The target is an AfaD family invasin from Pantoea, possibly a single domain of the full protein.

Target sequence: MHHRLKRISNLLVIMFIVSFQSPEANTLKLTITPEQDLYAGRINDGAELATIHVSGMSESCVLNVWIEPPGKEIMPGHYILTDRNKGVNELNVRLSGDNWKPDAQAGKGVLSTFTSKLATLNVVSNGDQFIASHISSMQISAQCRNN

Starting minibinder sequence: QEVKLFQFPRPKVGNPKKHLEESYKEYTKRLVSIIDKGKDNKKAEELKEKIRKRLKEEYEKGKDNPSEESIDKLEKLAEELYEEVEELLKE

The predicted pose of the binder on its target:
């Protein structure tokens, strides 16, 4: 009892297994450094609150940076942060830097306009405001955007 | 994609007396403004009066001997009052 020739089925199985490797997960690294001398009370528009450093970009990366919910994006790169002190201690921030522009097309955060080994931008006060002695946390995301 | 959680360090309080007073005024203004934008009824008026009274009382307790504890108590009271404002706005 001799089993027949292999079927075209074996070729289909091989082709079925040949899947494109998933795009490698990005190797971006985010480091966030707070402003050292942040004082509670009134602060002016543009006051620096934190600095974001992003590294690990490929040469062709257009870098997209944004703040995740529960931070509320009111326009690209501008956010209302609320946390344990909801409503009464809202923190208005924007992502700001010379080499960054609002992501007007997707409406999410900011896009880099210049690429280097280290990209830097600031989280700054969005308008004059009062900050309490306890302020919000935030989640910051970064991604290389394909053209 | 990379994601980073960031917790702001506690801001420094340079002048506790000034900060306590500014907090009192700011919390009162914010809470009343939220109500005014959302409701215009008798319960809203009663809550605004409660807010003004409660925040003033807590401010007065701390104003002569201001401390981080006084500031924290006022902030906690404002958070509790904000919860009452949220409940009012749901009705």
């Amino acid at each position: 009892m001799h089993h027949r020739l292999k079927r075209i089925s074996n070729l289909l199985v091989i082709m079925f297994i040949v899947s494109f490797q998933s795009p490698e997960a990005n190797t971006l690294k985010l480091t966030i450094t707070p402003e050292q001398d942040l004082y509670a009370g009134r602060i002016n528009d543009g006051a620096e609150l934190a600095t974001i450093h992003v590294s690990g970009m490929s040469e062709s990366c257009v870098l997209n940076v944004w703040i995740e919910p529960p931070g509320k994006e009111i326009m690209p790169g501008h956010y209302i942060l609320t946390d344990r002190n909801k409503g009464v201690n809202e923190l208005n921030v924007r992502l700001s830097g010379d080499n960054w522009k609002p992501d007007a097309q997707a409406g999410k955060g900011v896009l880099s306009t210049f690429t280097s080994k280290l990209a830097t931008l600031n989280v700054v006060s969005n308008g004059d405001q009062f900050i309490a002695s306890h302020i919000s946390s935030m989640q910051i995301s970064a991604q290389c955007r394909n053209n | 994609q990379e994601v980073k959680l960031f917790q702001f360090p506690r801001p420094k309080v340079g002048n506790p007396k000034k900060h306590l007073e500014e907090s009192y005024k700011e919390y009162t203004k914010r809470l009343v403004s939220i109500i005014d934008k959302g409701k215009d009824n008798k319960k809203a008026e009663e809550l605004k009066e409660k807010i003004r009274k409660r925040l003033k009382e807590e401010y007065e307790k701390g104003k002569d001997n201001p401390s981080e504890e006084s500031i924290d108590k006022l902030e906690k009271l404002a958070e509790e009052l904000y919860e009452e404002v949220e409940e009012l706005l749901k009705e």

The site combined an exposed strand edge, a hydrophobic patch and several loops. The binder's first strand paired with target Met138, Ile140 and Ala142, the following loop reached toward Leu49 and Ala40, and two helices lay against Phe130 and Val88. Below, binder residues are spelled out and target residues take three-letter names. All structures and binding outcomes here were computed, not measured.

## Mutant 1

Serine 23, against Phe130, was changed to asparagine, and tyrosine 82, against Lys86 and Gly87, to methionine. Predicted binding was reduced. Asparagine kept its contact, but methionine only grazed the loop, suggesting that a broad ring covered this surface better.

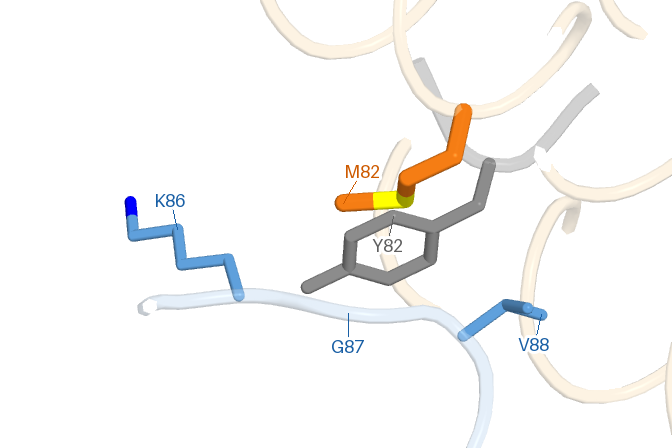
Tyrosine 82 to methionine near Lys86, Gly87 and Val88, with old side chains gray, new ones orange and target residues blue. The close-ups each come from a single predicted structure, whose polar contacts are dashed; only those that persist from model to model count as bonds in the text.

## Mutant 2

The starting design next received tyrosine 27 to tryptophan and arginine 30 to phenylalanine. Tyrosine had touched Val88, while arginine hydrogen-bonded to the backbone of Val88 and Phe130. This mutant was predicted to bind far worse. Tryptophan added Asn89, but phenylalanine, which cannot donate hydrogen bonds, made no lasting contact. Losing the arginine's bonds was a plausible cause.

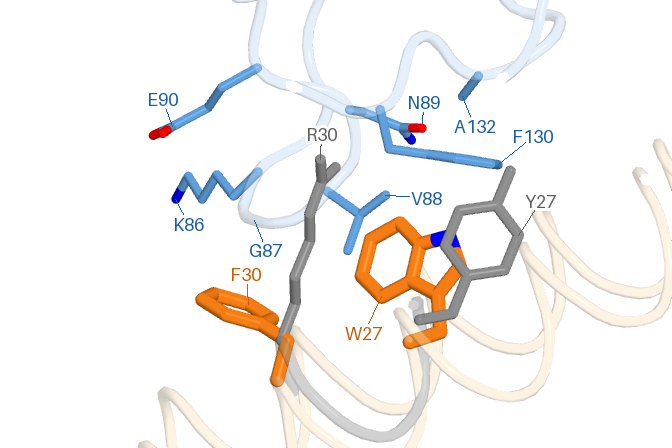
Tyrosine 27 to tryptophan and arginine 30 to phenylalanine, near Val88, Asn89 and Phe130.

## Mutant 3

Histidine 19, nestled against Ala40, Phe130 and Ala132, was mutated to arginine, and peripheral glutamate 22 to serine. The pair was predicted to be severely damaging. The binder shifted, and neither new residue engaged the target. A long, charged side chain may have suited the histidine's nonpolar surroundings poorly.

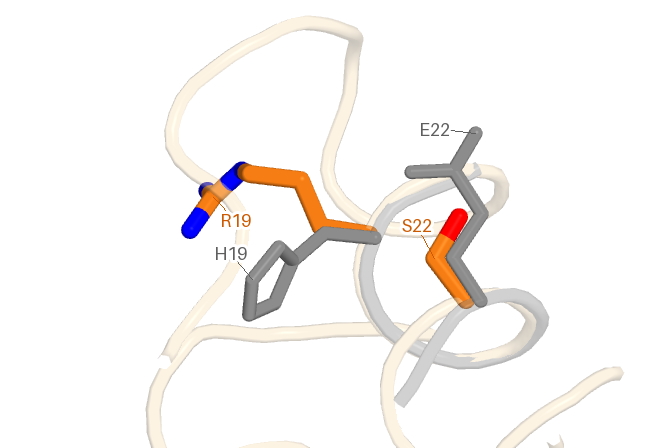
Histidine 19 to arginine and glutamate 22 to serine, with the old binder overlaid on the new pose and no target residue close enough to draw.

## Mutant 4

This mutant combined valine 3 to alanine, lysine 12 to phenylalanine and arginine 30 to methionine. Valine had brushed the target strand, lysine formed a salt bridge with Asp37, and arginine made its backbone bonds. Predicted binding fell sharply. No reliable placement of the binder emerged, so contacts could not identify the cause.

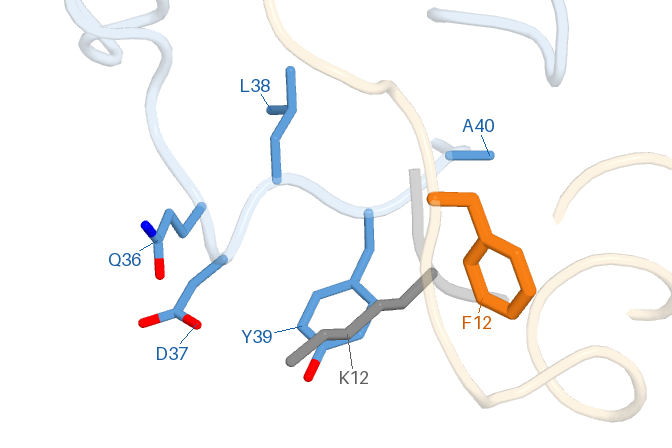
Lysine 12 to phenylalanine, with Asp37, Leu38, Tyr39 and Ala40.

## Mutant 5

The mutations were glutamate 2 to leucine, leucine 31 to methionine and glutamate 75 to histidine. The old residues had respectively touched Leu28 and Leu30, skimmed Val88, and hydrogen-bonded to Asn89 and His134. Predicted binding was essentially unchanged. Leucine added Lys29 and histidine preserved both hydrogen bonds, so position 75 apparently needed no negative charge.

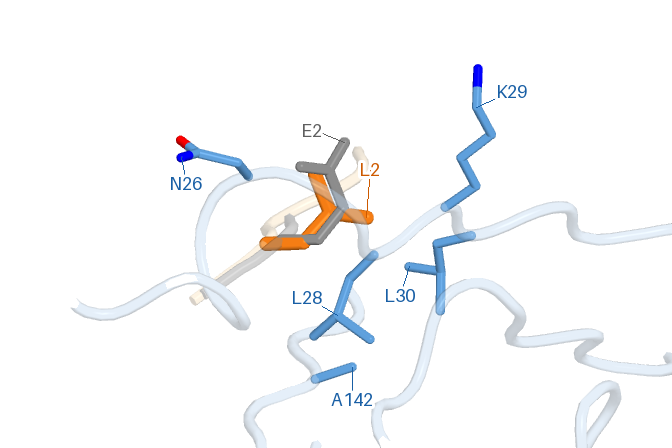
Glutamate 2 to leucine, beside Leu28, Lys29 and Leu30.

## Mutant 6

Glutamine 1, on Trp66, was changed to aspartate, valine 3 to leucine, and phenylalanine 8, in the patch around Leu49, Leu91 and Met138, to leucine. These changes were predicted to be tolerated. Leucine 8 withdrew from the patch but gained a backbone bond to Ser136, while aspartate bonded to Gln143 and leucine 3 met Gln139. Gains may have offset losses.

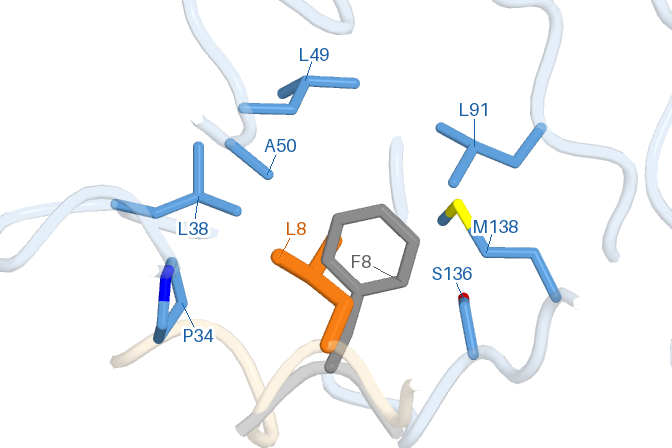
Phenylalanine 8 to leucine, with Leu38, Leu49, Ser136 and Met138.

## Mutant 7

Still on the starting design, phenylalanine 8 was mutated to tryptophan in the same patch, and glycine 14, which grazed Tyr39, to proline. The combination was predicted to be advantageous and became the best design so far. Tryptophan retained the old contacts, added Leu38, Ala50, Leu81 and Val123, and hydrogen-bonded to the Leu49 backbone. Its larger ring probably filled the patch more fully, although proline, now resting on Tyr39, may also have helped by stiffening the loop.

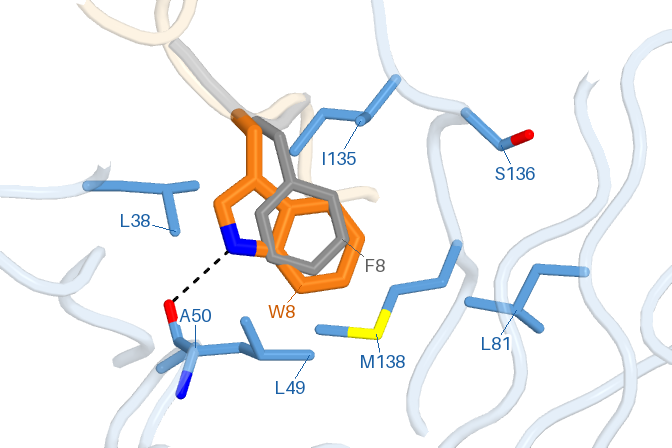
Phenylalanine 8 to tryptophan, among Leu38, Leu49, Leu81 and Met138.

## Mutant 8

The new design received lysine 12 to proline, glutamate 26 to tyrosine and alanine 78 to valine. Lysine had paired with Asp37, glutamate lay on Phe130, and alanine scarcely reached Val88. Predicted binding stayed about level. Proline gave up the salt bridge and a backbone bond to Leu38 but held Ala40, while tyrosine met Phe130 and valine met Val88. The salt bridge appeared dispensable.

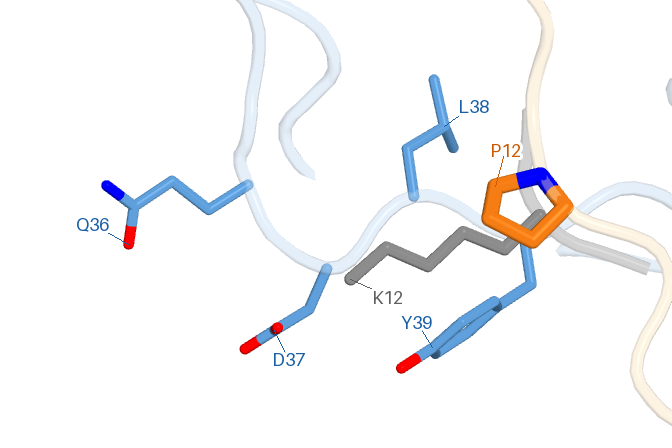
Lysine 12 to proline, near Asp37, Leu38 and Tyr39.

## Mutant 9

Valine 3, now against Gln139, was changed to asparagine, and glutamate 22, at the edge of Phe130, to proline. The mutant was predicted to bind much worse. Asparagine gained a hydrogen bond to Gln139, but histidine 19 lost Ala132 and serine 23 lost Phe130. Proline may have distorted the helix, and asparagine is also a poorer strand former than valine.

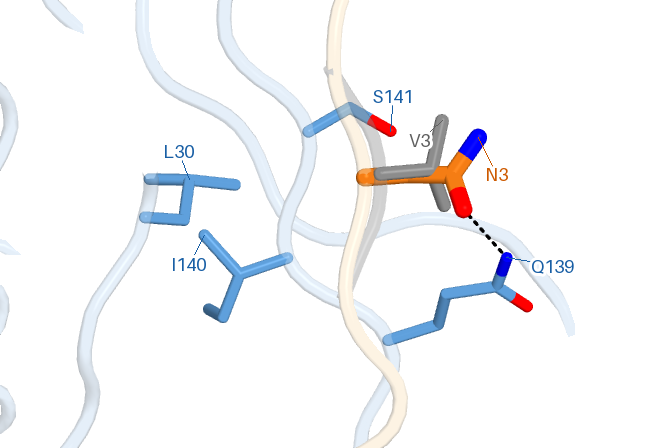
Valine 3 to asparagine, beside Gln139, Ile140 and Ser141.

## Mutant 10

Next came glutamine 1 to tyrosine, glutamate 2 to threonine and lysine 4 to leucine. These positions had contacted Trp66, Leu28 and Ile32, respectively, among others. The set was predicted to be tolerated. Tyrosine added Ser141, leucine added Thr31, and strand pairing persisted, probably because backbone bonds can accommodate varied side chains.

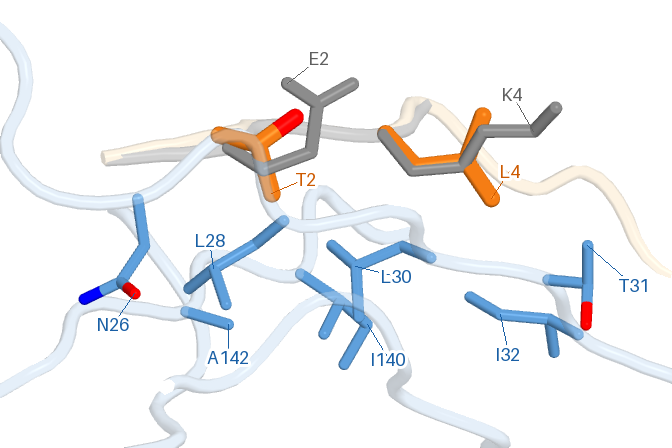
Lysine 4 to leucine and glutamate 2 to threonine, along Leu28, Leu30 and Ile32.

## Mutant 11

Proline 9, on Pro34, was mutated to isoleucine, and glutamate 75, bonded to Asn89, to tyrosine. Predicted binding was reduced. Isoleucine left Pro34 for Ser136 and Met138, and tyrosine lay against Val88, Asn89 and His134 without the hydrogen bond. The binder's tip also moved, bringing glutamate 2 near Glu68, where like charges may have repelled.

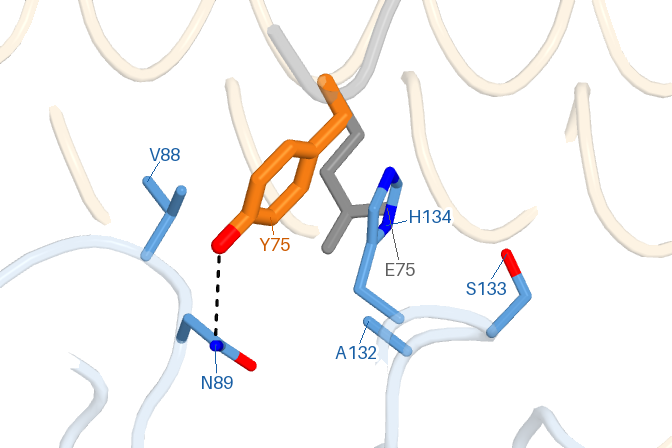
Glutamate 75 to tyrosine, near Val88, Asn89 and His134.

## Mutant 12

This mutant carried glutamate 22 to methionine, arginine 30 to glutamate and glutamate 83 to alanine. Of the old residues, only arginine had gripped the target, at Val88 and Phe130. The mutant was predicted to bind worse. Methionine reached Arg42 and Phe130, and alanine made no contact. Glutamate 30 touched Val88 but lost the backbone bonds, again suggesting that this position needed a hydrogen-bond donor.

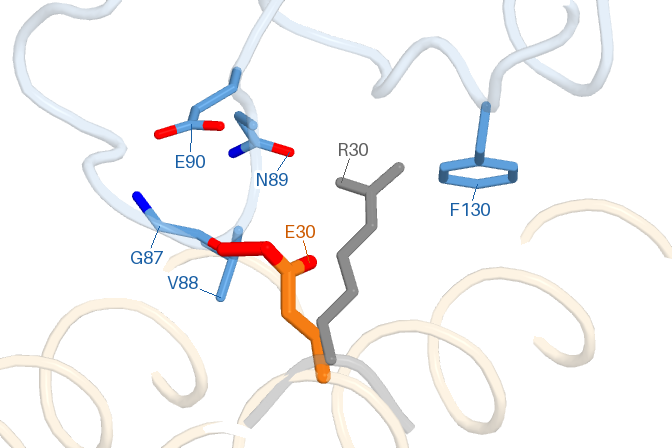
Arginine 30 to glutamate, near Val88, Glu90 and Phe130.

## Mutant 13

The mutations were lysine 4 to leucine, proline 11 to leucine and histidine 19 to phenylalanine. Lysine had lain on Leu30 and Ile32, proline between the Leu38 and Ser133 loops, and histidine against Ala40, Phe130 and Ala132. Predicted binding improved, making this the best design so far.

Leucine 11 added Ile131 and a backbone bond to Ser133, plausibly using the amide hydrogen that proline lacks. Phenylalanine added Gly41 and leucine 4 added Thr31, while the Asp37 salt bridge disappeared. Since leucine 4 had appeared in a neutral mutant, positions 11 and 19 were the likelier contributors.

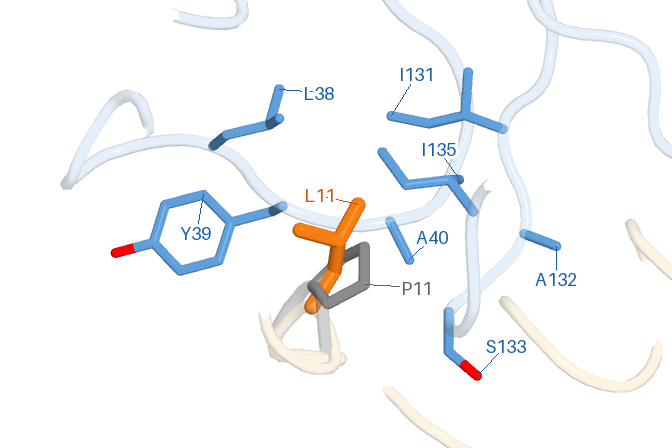
Proline 11 to leucine, among Leu38, Ala40, Ile131 and Ser133.

## Mutant 14

On this background, phenylalanine 6, which touched Ile32, Pro34, Ala50 and Met138, was changed to tyrosine, and glutamate 75, now bonded to Ser133, to proline. Predicted binding hardly moved. Tyrosine kept all but Ala50, and proline met Ala132 and Asn89. Tryptophan 8 exchanged its bond to Leu49 for one to Ser136, perhaps an even trade.

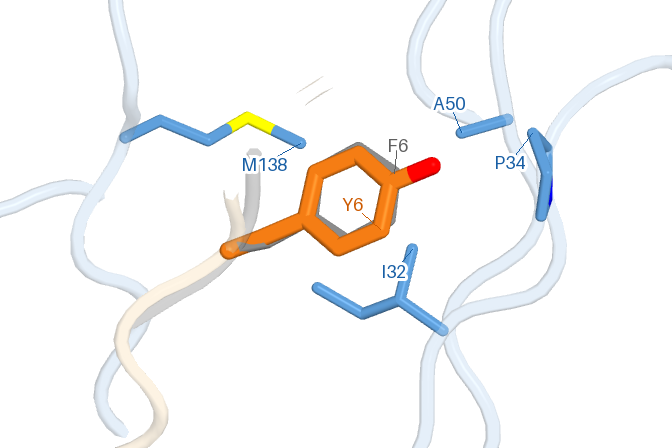
Phenylalanine 6 to tyrosine, with Ile32, Pro34, Ala50 and Met138.

## Mutant 15

Glutamate 2, on Leu28 and Leu30, was mutated to valine, serine 23, on Phe130, to alanine, and isoleucine 34, outside the interface, to arginine. Together they were predicted to be advantageous, giving a new best design so far. Valine added side-chain contact with Ala142, alanine kept Phe130, and arginine stayed clear of the target. Tyrosine 27 also bonded to Asn89. Valine favors strands and alanine favors helices, so both may have steadied the bound shape.

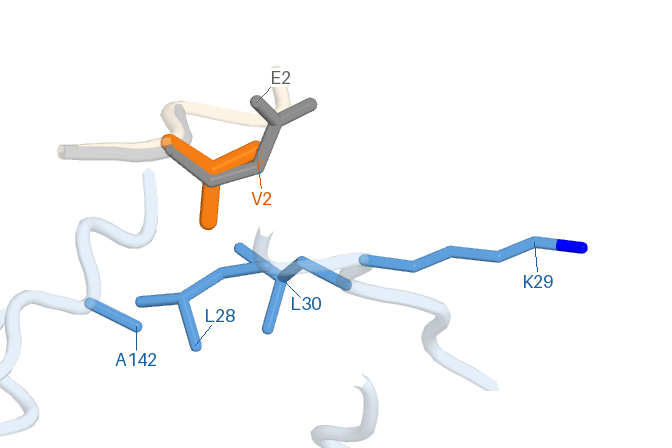
Glutamate 2 to valine, beside Leu28, Leu30 and Ala142.

## Mutant 16

That design received phenylalanine 6 to isoleucine, in the patch around Ile32, and glutamine 7 to lysine. Glutamine had bonded to the Ile135 backbone and touched Ser137. The pair was predicted to be damaging. Lysine lost the bond, isoleucine lost Ala50, and tryptophan 8 lost Ala50, Leu81 and Leu91. Either mutation could have unseated the tryptophan.

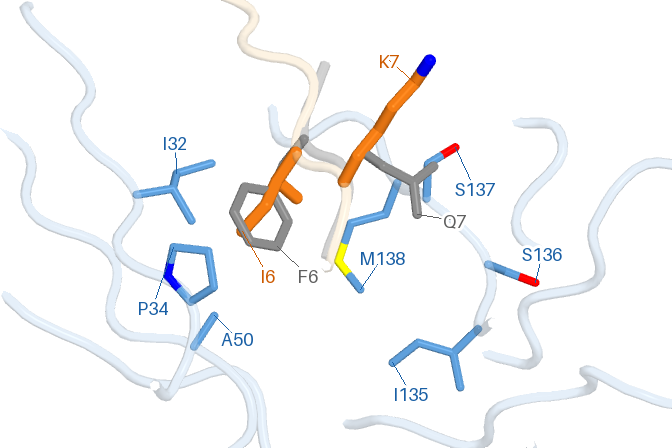
Phenylalanine 6 to isoleucine and glutamine 7 to lysine, near Ile32, Ile135 and Ser137.

## Mutant 17

Leucine 4, along Leu30, Thr31 and Ile32, was changed to glutamine, and phenylalanine 6 again to tyrosine. Predicted binding was about the same. Glutamine lost only Thr31 and tyrosine only Ala50. A long polar side chain at position 4 and an aromatic ring at position 6 seemed sufficient.

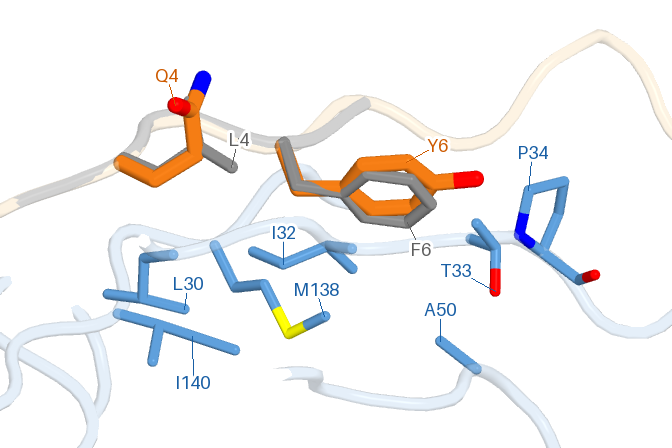
Phenylalanine 6 to tyrosine and leucine 4 to glutamine, along Leu30, Ile32 and Met138.

## Mutant 18

This mutant paired valine 2 to glutamate, a reversion beside Leu28, Leu30 and Ala142, with phenylalanine 6 to threonine in the Ile32 patch. It was predicted to bind worse. Both backbone pairings survived, but glutamate lost side-chain contact with Ala142 and threonine reached neither Pro34 nor Ala50. Thinner hydrophobic coverage probably explained the decline.

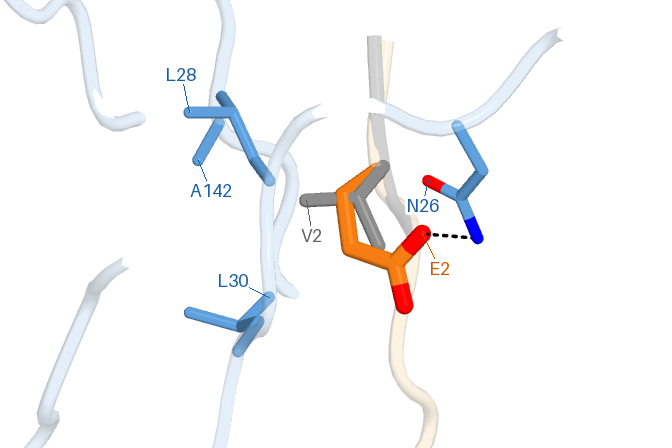
Valine 2 to glutamate, beside Leu28, Leu30 and Ala142.

## Mutant 19

The mutations were leucine 4 to serine and phenylalanine 6 to methionine, both over Ile32, and alanine 23 to arginine, on Phe130. Predicted binding was greatly reduced. Serine lost Thr31 and methionine lost Ala50. Arginine reached Asn89 and Ala132, but glutamate 26 and arginine 30 both lost their hold on Phe130. Crowding there may have compounded weaker packing along the strand.

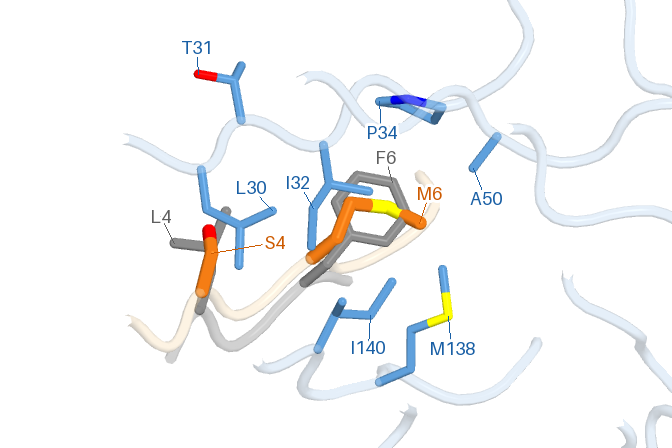
Phenylalanine 6 to methionine and leucine 4 to serine, along Leu30, Ile32 and Met138.

## What the target wanted

Mutant 15, which included the mutations of mutants 7 and 13, was the best overall. It was predicted to bind far better than the starting design, with a confidently modelled interface.

Final sequence: QVVLLFQWPRLKVPNPKKFLEEAYKEYTKRLVSRIDKGKDNKKAEELKEKIRKRLKEEYEKGKDNPSEESIDKLEKLAEELYEEVEELLKE

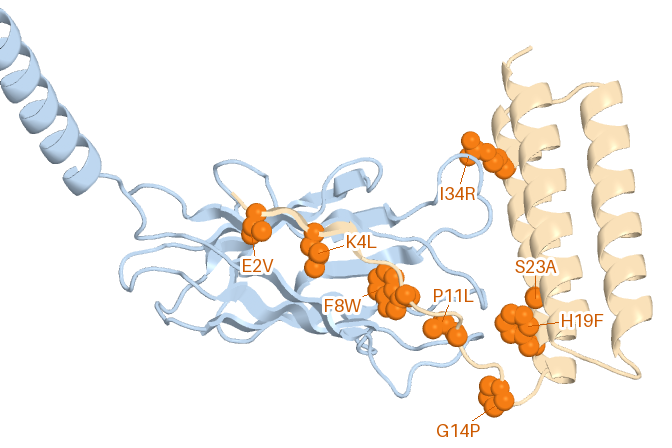
The final complex, with the target pale blue, the binder pale orange and side chains that differ from the start as orange spheres.

The predictions favored a strand paired with Met138, Ile140 and Ala142, carrying valine at binder position 2 and an aromatic ring at 6, while position 4 was more permissive. They favored tryptophan 8 in the Leu49 patch, leucine 11 between the target loops, proline 14 on Tyr39 and phenylalanine 19 against Ala40 and Phe130. The helices fared best with a small residue at 23, arginine 30 bonding to the target backbone and tyrosine 82 covering the Gly87 loop.

Because mutations came in groups, these preferences remained inferences. The predictions argued against removing the ring at 6, replacing arginine 30, enlarging position 23, or placing arginine at 19 or proline at 22.